# Reshaping a nanobody against an XRE family regulator

The surface covered by this nanobody (VHH) lies on the helices of its target, an XRE family transcriptional regulator, and mixes hydrophobic side chains with polar and charged ones. Structures and binding effects alike are computed here, and none is measured.

Target sequence: MDIKRIWETAGLKQRNEMLTLIVMDGVSYPTAYSWRNGTRRPKPLYQENIRNYVKDVFGIDATVNELFPEKG

Starting nanobody: QVKLEESGGGLVQAGGSLRLSCAASERLSDDDFMAWFRQAPGAEREFVAVIGWGSDFTYYADSVKGRFTISRDNAKVTVYLQMNNLKREDTAVYFCAVVAVRNVGGPPVPYFYWGQGTQVTVSS

Co-folded model of the target and the binder:
């Protein structure tokens, strides 16, 4: 299940919690938004943090490639 | 805009405890968060803890889990940070923040409002 699907099925509070955790890492809001939408893939230094936040907030233990699949 | 006033910082011996407080000048939305960050000399500011204003959501940095507790008093519009078993590496300026989530005709946008900081110094 990719990050866009997870966001679409999540409640508003979980979405806000996840976004808040990402931006607390110092990620700009436009960058965080592009990752949430699947428009851009996170840089490697953020990938494990985002995976952990998805597990902690949504209860989903997914790999980076499952969350942010490559196009093609 | 939201103004934040921190208090409770000071000098404490290692192993000791401090409780920080941060009062907001305006009521907060249930969708908002309050958080603590810290910045040691020569380091980047780092996240410490966050609490949801309208929920039981809390989250802690790994370095403080089990030692620090974030809590709130909605009536006083105040967030607290109880710091136990303090270590020298906890020495930093601690900043209170409000994360206000705004929905102004588009996707939700988080805005940060920062306090001026309060010094915590942990001595050997």
């Amino acid at each position: 299940m990719d990050i866009k699907r997870i966001w679409e099925t999540a409640g508003l509070k979980q979405r806000n919690e996840m976004l808040t955790l990402i931006v607390m890492d110092g990620v700009s809001y436009p960058t965080a938004y592009s990752w949430r939408n699947g428009t851009r893939r996170p840089k490697p230094l953020y990938q494990e943090n985002i995976r952990n936040y998805v597990k902690d907030v949504f209860g989903i233990d997914a790999t980076v490639n499952e969350l942010f699949p490559e196009k093609g | 805009q939201v103004k934040l006033e921190e208090s409770g910082g000071g000098l404490v011996q290692a192993g000791g405890s401090l409780r920080l407080s941060c009062a907001a000048s305006e009521r907060l939305s249930d969708d908002d968060f309050m958080a603590w960050f810290r910045q040691a000399p020569g380091a980047e500011r780092e996240f410490v803890a966050v609490i949801g204003w309208g929920s039981d959501f809390t989250y802690y940095a790994d370095s403080v889990k089990g030692r620090f507790t974030i809590s709130r008093d909605n009536a006083k519009v105040t967030v607290y940070l109880q710091m136990n078993n303090l270590k020298r590496e906890d020495t930093a300026v601690y900043f209170c923040a409000v994360v206000a989530v705004r929905n102004v005709g588009g996707p939700p946008v988080p805005y940060f409002y920062w306090g001026q900081g309060t010094q915590v110094t942990v001595s050997s």

Numbering runs sequentially along each chain and follows no antibody scheme. Each step makes one or two substitutions in the template, the best design so far, and is judged against it. Substituted positions always belong to the nanobody.

## Sites across the three binding loops

Step 1 changes Y to M at position 59, in CDR2, and P to W at position 108, in CDR3. The starting design cannot be placed reliably on the target, so neither original residue has known contacts. The pair is predicted to be damaging. The variant's placement is also uncertain, and neither substitution can be singled out.

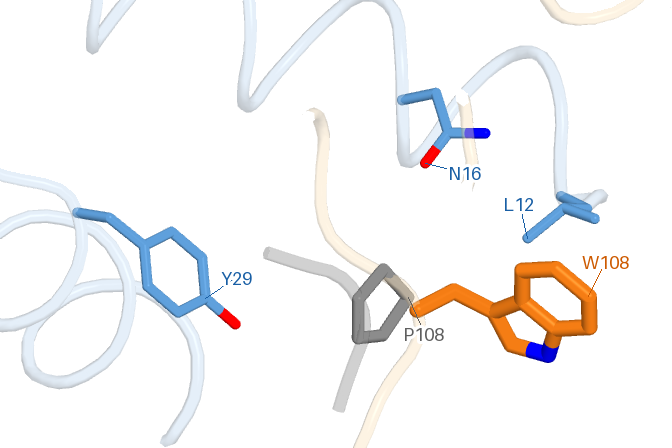
P to W at position 108 near target L12, N16 and Y29, with the old side chain gray, the new one orange and target residues blue. Dashes in these pictures mark polar contacts in a single prediction; the text goes by what most predictions agree on, which may be fewer bonds.

Step 2 changes Y to R at position 59, exchanging an aromatic ring for a flexible, positively charged chain. The predicted effect is negative, and no dependable binding geometry emerges to explain it.

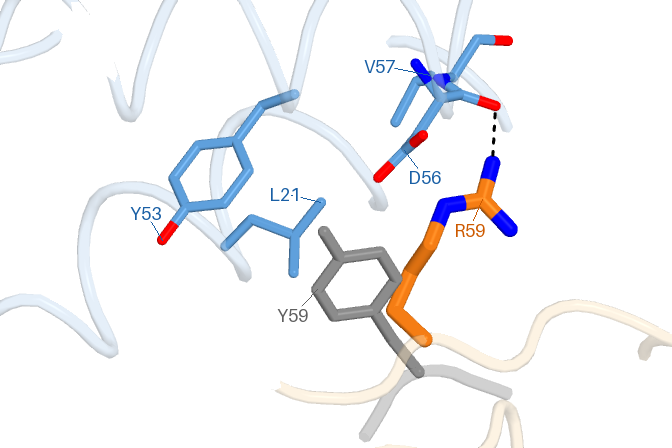
Y to R at position 59, with target L21, Y53, D56 and V57.

Step 3 tries Y to H at position 59, a smaller, more polar ring. This too is predicted to be damaging, with the complex still ill defined.

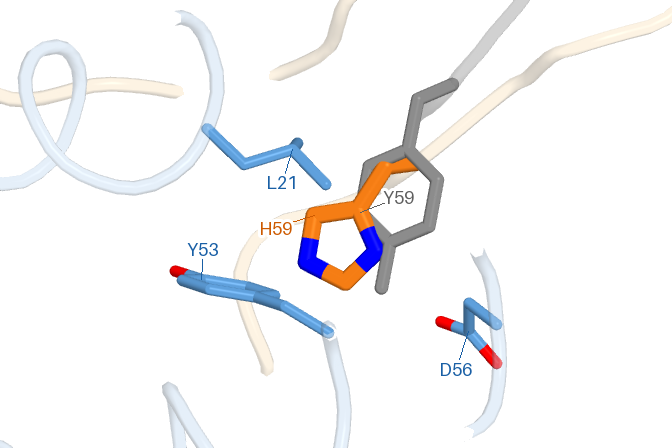
Y to H at position 59, beside target L21, Y53 and D56.

Step 4 removes the side chain, with Y to G at position 59. The predicted effect is again negative. All three single replacements fare worse than tyrosine, suggesting that its large ring is useful, although no trustworthy contacts support this.

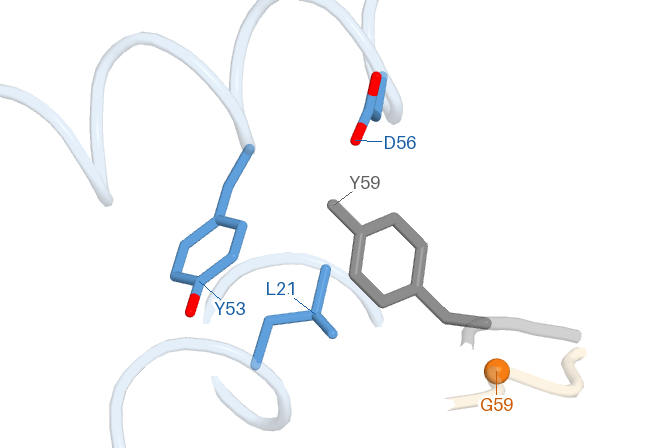
Y to G at position 59, with target L21, Y53 and D56.

Step 5 moves to CDR1, with F to Q at position 33 and A to V at position 35, where the original contacts are likewise unknown. Together they are predicted to be damaging. Without a reliable pose the cause is unclear, and the starting design remains the template.

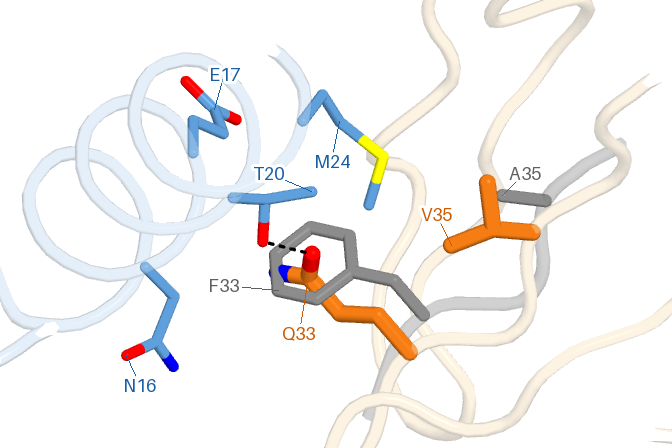
F to Q at position 33 and A to V at position 35, with target N16, E17, T20 and M24.

## Along CDR3

Step 6 changes P to E at position 107, replacing a rigid residue of unknown contacts with an acidic one. The substitution is predicted to be advantageous and enters the template. The nanobody now has a credible pose, in which E107 rests against target Y33 and forms a salt bridge with target R36. The charge pairing probably helps anchor the loop, and removing proline may also free the backbone.

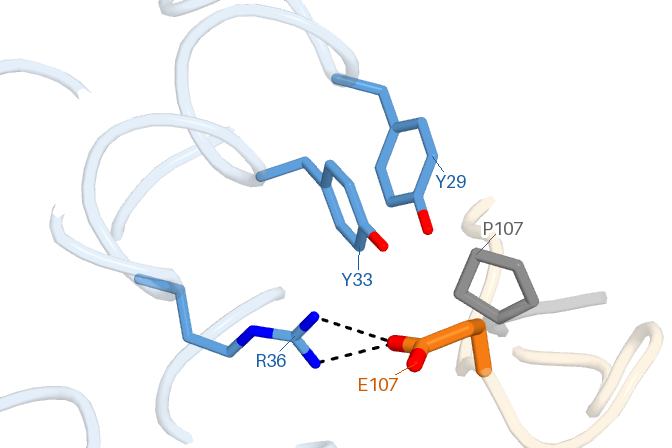
P to E at position 107, with target Y29, Y33 and R36.

Step 7 changes N to M at position 103, where asparagine makes no consistent contact with the target. Methionine is predicted to be tolerated, with no clear gain, so N103 stays. The new side chain only grazes target L12, probably burying too little surface to matter.

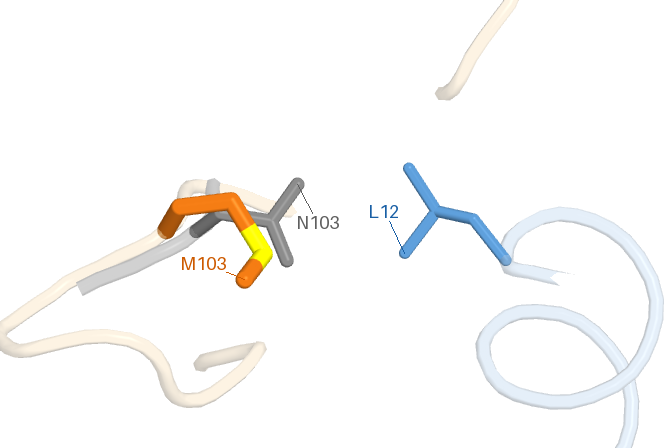
N to M at position 103, near target L12.

Step 8 combines E to D at position 107 with V to P at position 109. The glutamate contacts target Y33 and R36, while the valine lies against target Y29. The predicted effect is negative, and the pose becomes uncertain. The shorter aspartate may struggle to reach the arginine, or proline may distort the loop, but this step cannot separate the two.

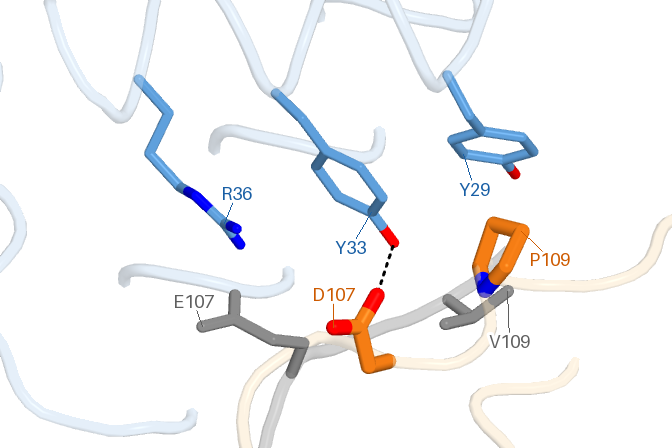
E to D at position 107 and V to P at position 109, with target Y29, Y33 and R36.

Step 9 changes P to L at position 110, where proline touches target L19, V23 and Y29. The predicted effect is positive, and leucine is carried forward. L110 keeps those contacts, adds target T20 and makes a backbone hydrogen bond to target Y29. Leucine plausibly fills this largely hydrophobic patch better, and unlike proline it has a backbone NH to donate.

The neighbors adjust as well. Nanobody P108 switches its backbone hydrogen bond from target Y29 to Y33 and settles against target R15 and N16. Nanobody Y59 loses a hydrogen bond to target D56, and nanobody V99 loses contact with target M24.

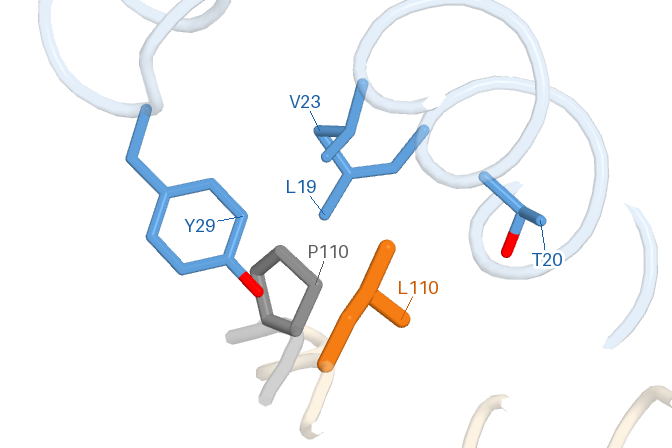
P to L at position 110, with target L19, T20, V23 and Y29.

## Along CDR2

Step 10 changes G to S at position 54, a site with no persistent target contact. The predicted effect is neutral, and the template keeps glycine. Serine finds no partner on the target either, which probably explains the indifference.

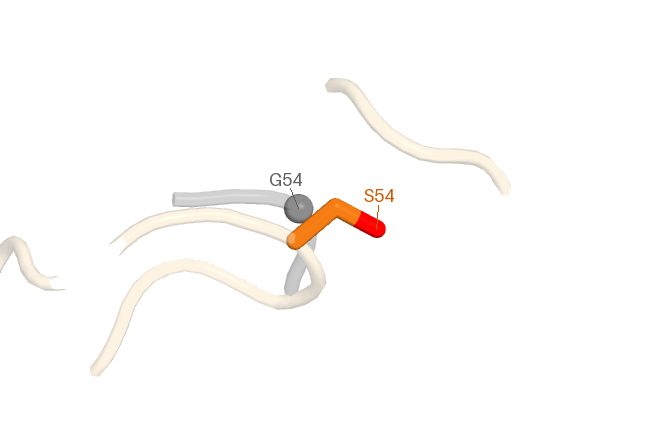
G to S at position 54, with no target residue close enough to be drawn.

Step 11 pairs G to A at position 52 with F to W at position 57. The glycine has no regular target contact, whereas the phenylalanine lies against target E17 and L21. This combination is predicted to be advantageous, and both substitutions join the template. A52 stays clear of the target, while W57 preserves the packing and adds a hydrogen bond to target D56. Tryptophan's ring NH offers a likely explanation, though this step alone cannot divide the credit.

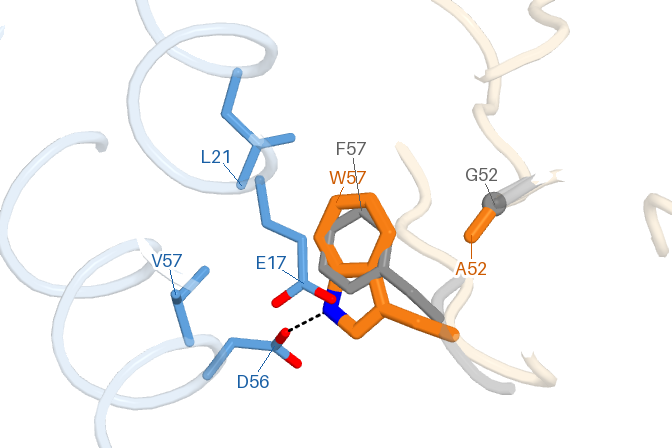
F to W at position 57 and G to A at position 52, with target E17, L21, D56 and V57.

## The aromatic contacts and the salt bridge

Step 12 makes E to P at position 107 and F to H at position 112, in CDR3. The glutamate pairs with target R36, and the phenylalanine covers target V23 and M24. The predicted effect is strongly negative, leaving no reliable pose. Proline cannot form the salt bridge, and histidine is a more polar partner for a hydrophobic patch, so either or both could be responsible.

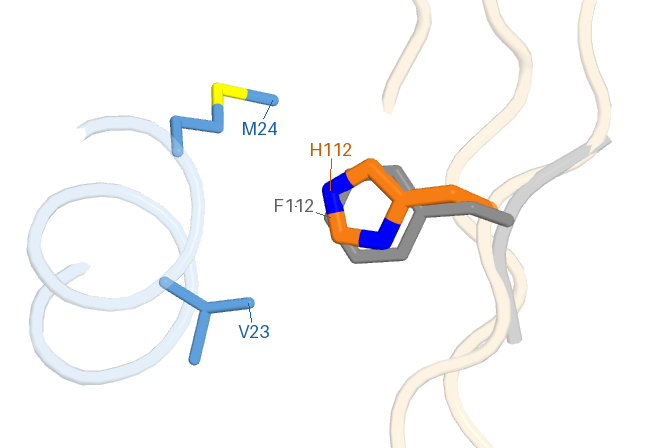
F to H at position 112, laid onto the earlier design's pose, with target V23 and M24.

Step 13 tests F to Q at position 33 on its own. In the template, this CDR1 ring spans target N16, E17 and T20. Glutamine is predicted to be damaging. It touches and hydrogen bonds to T20 but leaves the other two, suggesting that one polar bond cannot replace broad packing.

Elsewhere, the hydrogen bond to target D56 passes from nanobody W57 to Y59. Nanobody N103 gains contact with target L12, and nanobody E107 a hydrogen bond to target W7, without rescuing the variant.

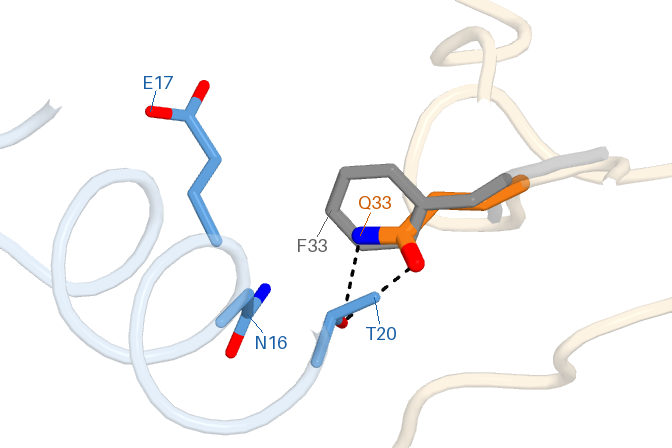
F to Q at position 33, with target N16, E17 and T20.

Step 14 replaces the same ring with an aliphatic chain, F to L at position 33. This is predicted to be severely damaging. Leucine only brushes target T20, and the nanobody shifts. Its W57 loses the bond to target D56, its P108 leaves target R15 and its L110 leaves target T20. Since glutamine and leucine both fall short, the site seems to need the breadth of a flat ring, which hydrophobicity alone does not supply.

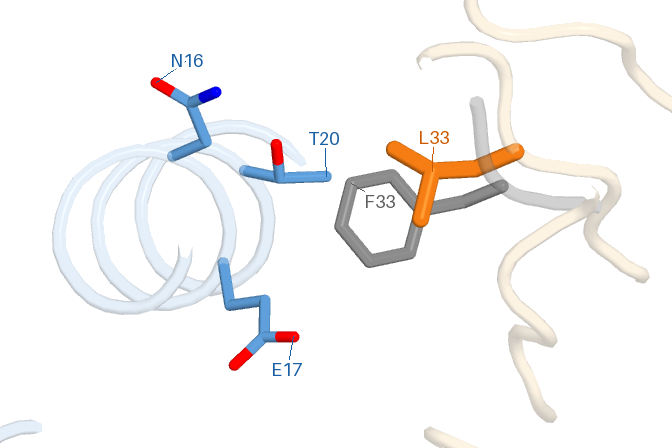
F to L at position 33, beside target N16, E17 and T20.

Step 15 changes W to F at position 57 while keeping A52. The tryptophan touches target E17 and L21 and bonds to target D56. The predicted effect of the reversal is negative. Phenylalanine retains the packing and adds target V57, but it cannot make the hydrogen bond. This isolates a benefit of tryptophan, probably through that bond, while the value of A52 remains unknown.

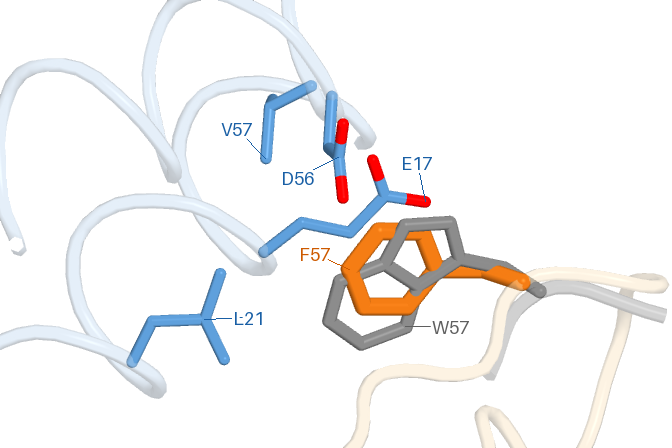
W to F at position 57, with target E17, L21, D56 and V57.

## The target surface around L19

Step 16 changes L to R at position 110, where leucine sits against target L19, T20, V23 and Y29. Arginine is predicted to be damaging. It keeps the backbone bond to target Y29 and adds hydrogen bonds to target N16 and T20, but gives up V23. Nanobody P108 also loses target W7 and R15, and nanobody Y59 replaces W57 in bonding to target D56. The added polar bonds apparently do not repay the disturbed packing.

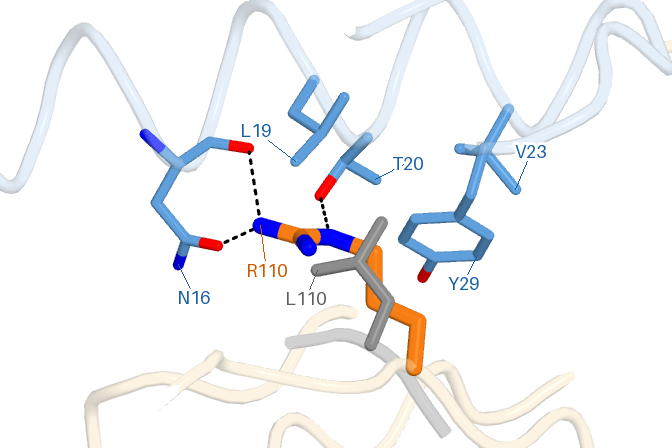
L to R at position 110, with target N16, L19, T20, V23 and Y29.

Step 17 replaces that same leucine with an uncharged polar residue, L to Q at position 110. Here the predicted effect is strongly negative. Glutamine hydrogen bonds to target T20 and Y29 and keeps the backbone bond, but packs only against target L19. Nanobody V101 loses target N16, nanobody P108 loses target W7, and the bond to target D56 again moves to nanobody Y59.

Arginine's longer hydrocarbon stem may explain why it suffers less. Since both variants retain the backbone bond, leucine's advantage over them probably lies in its nonpolar fit.

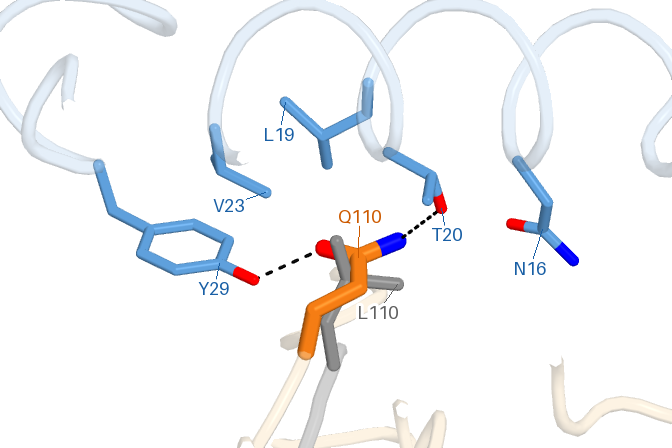
L to Q at position 110, with target N16, L19, T20, V23 and Y29.

Step 18 changes P to F at position 108. The proline nestles among target W7, R15, N16 and L19, with its backbone bonded to target Y33. The substitution is predicted to be severely damaging, and the nanobody can no longer be placed with confidence. Phenylalanine may be too bulky here, or the loop may depend on proline's rigidity.

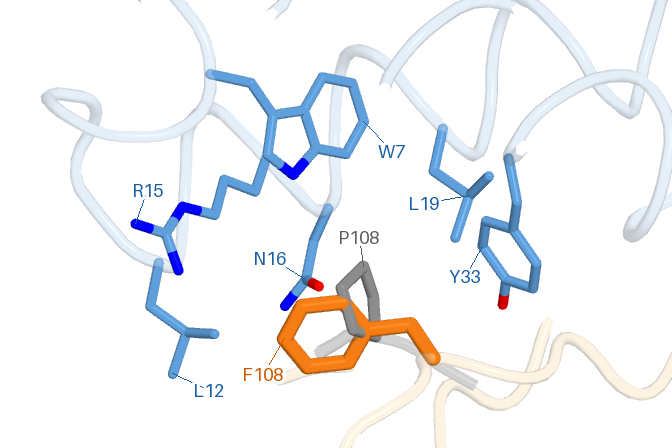
P to F at position 108, among target W7, L12, R15, N16, L19 and Y33.

Step 19 combines F to L at position 33 with V to L at position 101, in CDR3. The phenylalanine covers target N16, E17 and T20, and the valine also touches N16. The predicted effect is strongly negative, with no dependable pose. Leucine at position 33 already carries a large predicted penalty alone, so little can be concluded about position 101.

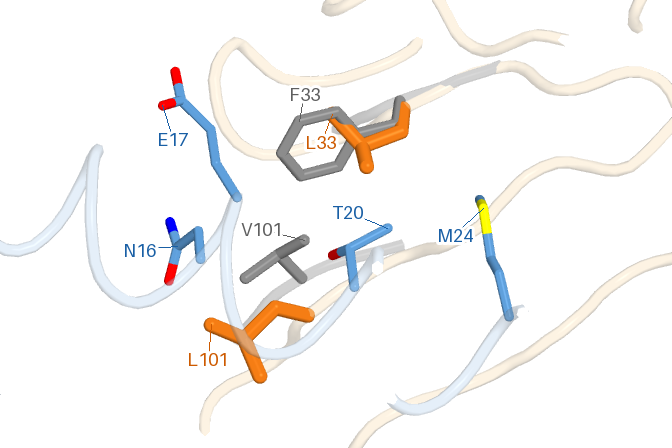
F to L at position 33 and V to L at position 101, laid onto the earlier design's pose, with target N16, E17, T20 and M24.

## The whole interface

The best design is the template from step 11, carrying A52, W57, E107 and L110. It is predicted to be far better than the starting nanobody, and its modelled interface is moderately confident.

Final nanobody: QVKLEESGGGLVQAGGSLRLSCAASERLSDDDFMAWFRQAPGAEREFVAVIAWGSDWTYYADSVKGRFTISRDNAKVTVYLQMNNLKREDTAVYFCAVVAVRNVGGEPVLYFYWGQGTQVTVSS

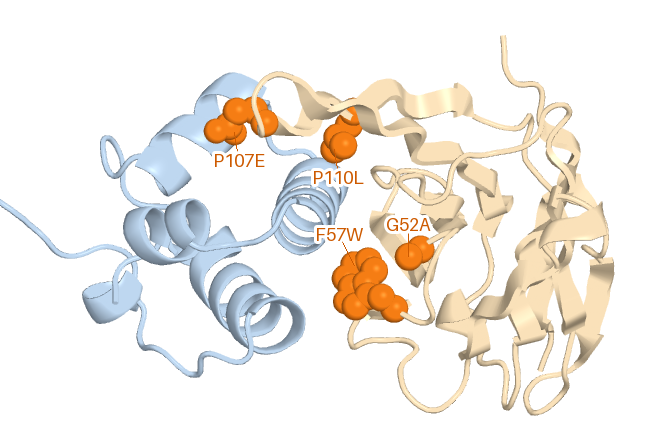
The final complex, with the target pale blue, the nanobody pale orange and side chains that differ from the start as orange spheres.

The predictions favor a CDR3 with glutamate at position 107 to pair with target R36, compact proline at 108 beside target W7 and L19, and leucine at 110 against target L19, T20, V23 and Y29. In the other loops they favor phenylalanine at position 33, across target N16, E17 and T20, and tryptophan at 57, which combines packing with a hydrogen bond to target D56.

With less direct evidence, they support keeping nanobody Y59 against target L21, Y53 and D56, and the hydrophobic cover that nanobody A35, F37, F47, V50 and F112 give target M24. The substitutions tried at nanobody positions 54 and 103 make little difference.

The predictions argue against polar side chains at position 110, a bulky ring at 108 and loss of the ring at 33. On this surface, a new hydrogen bond appears to help when the existing packing survives, and to be a poor trade when that packing is lost.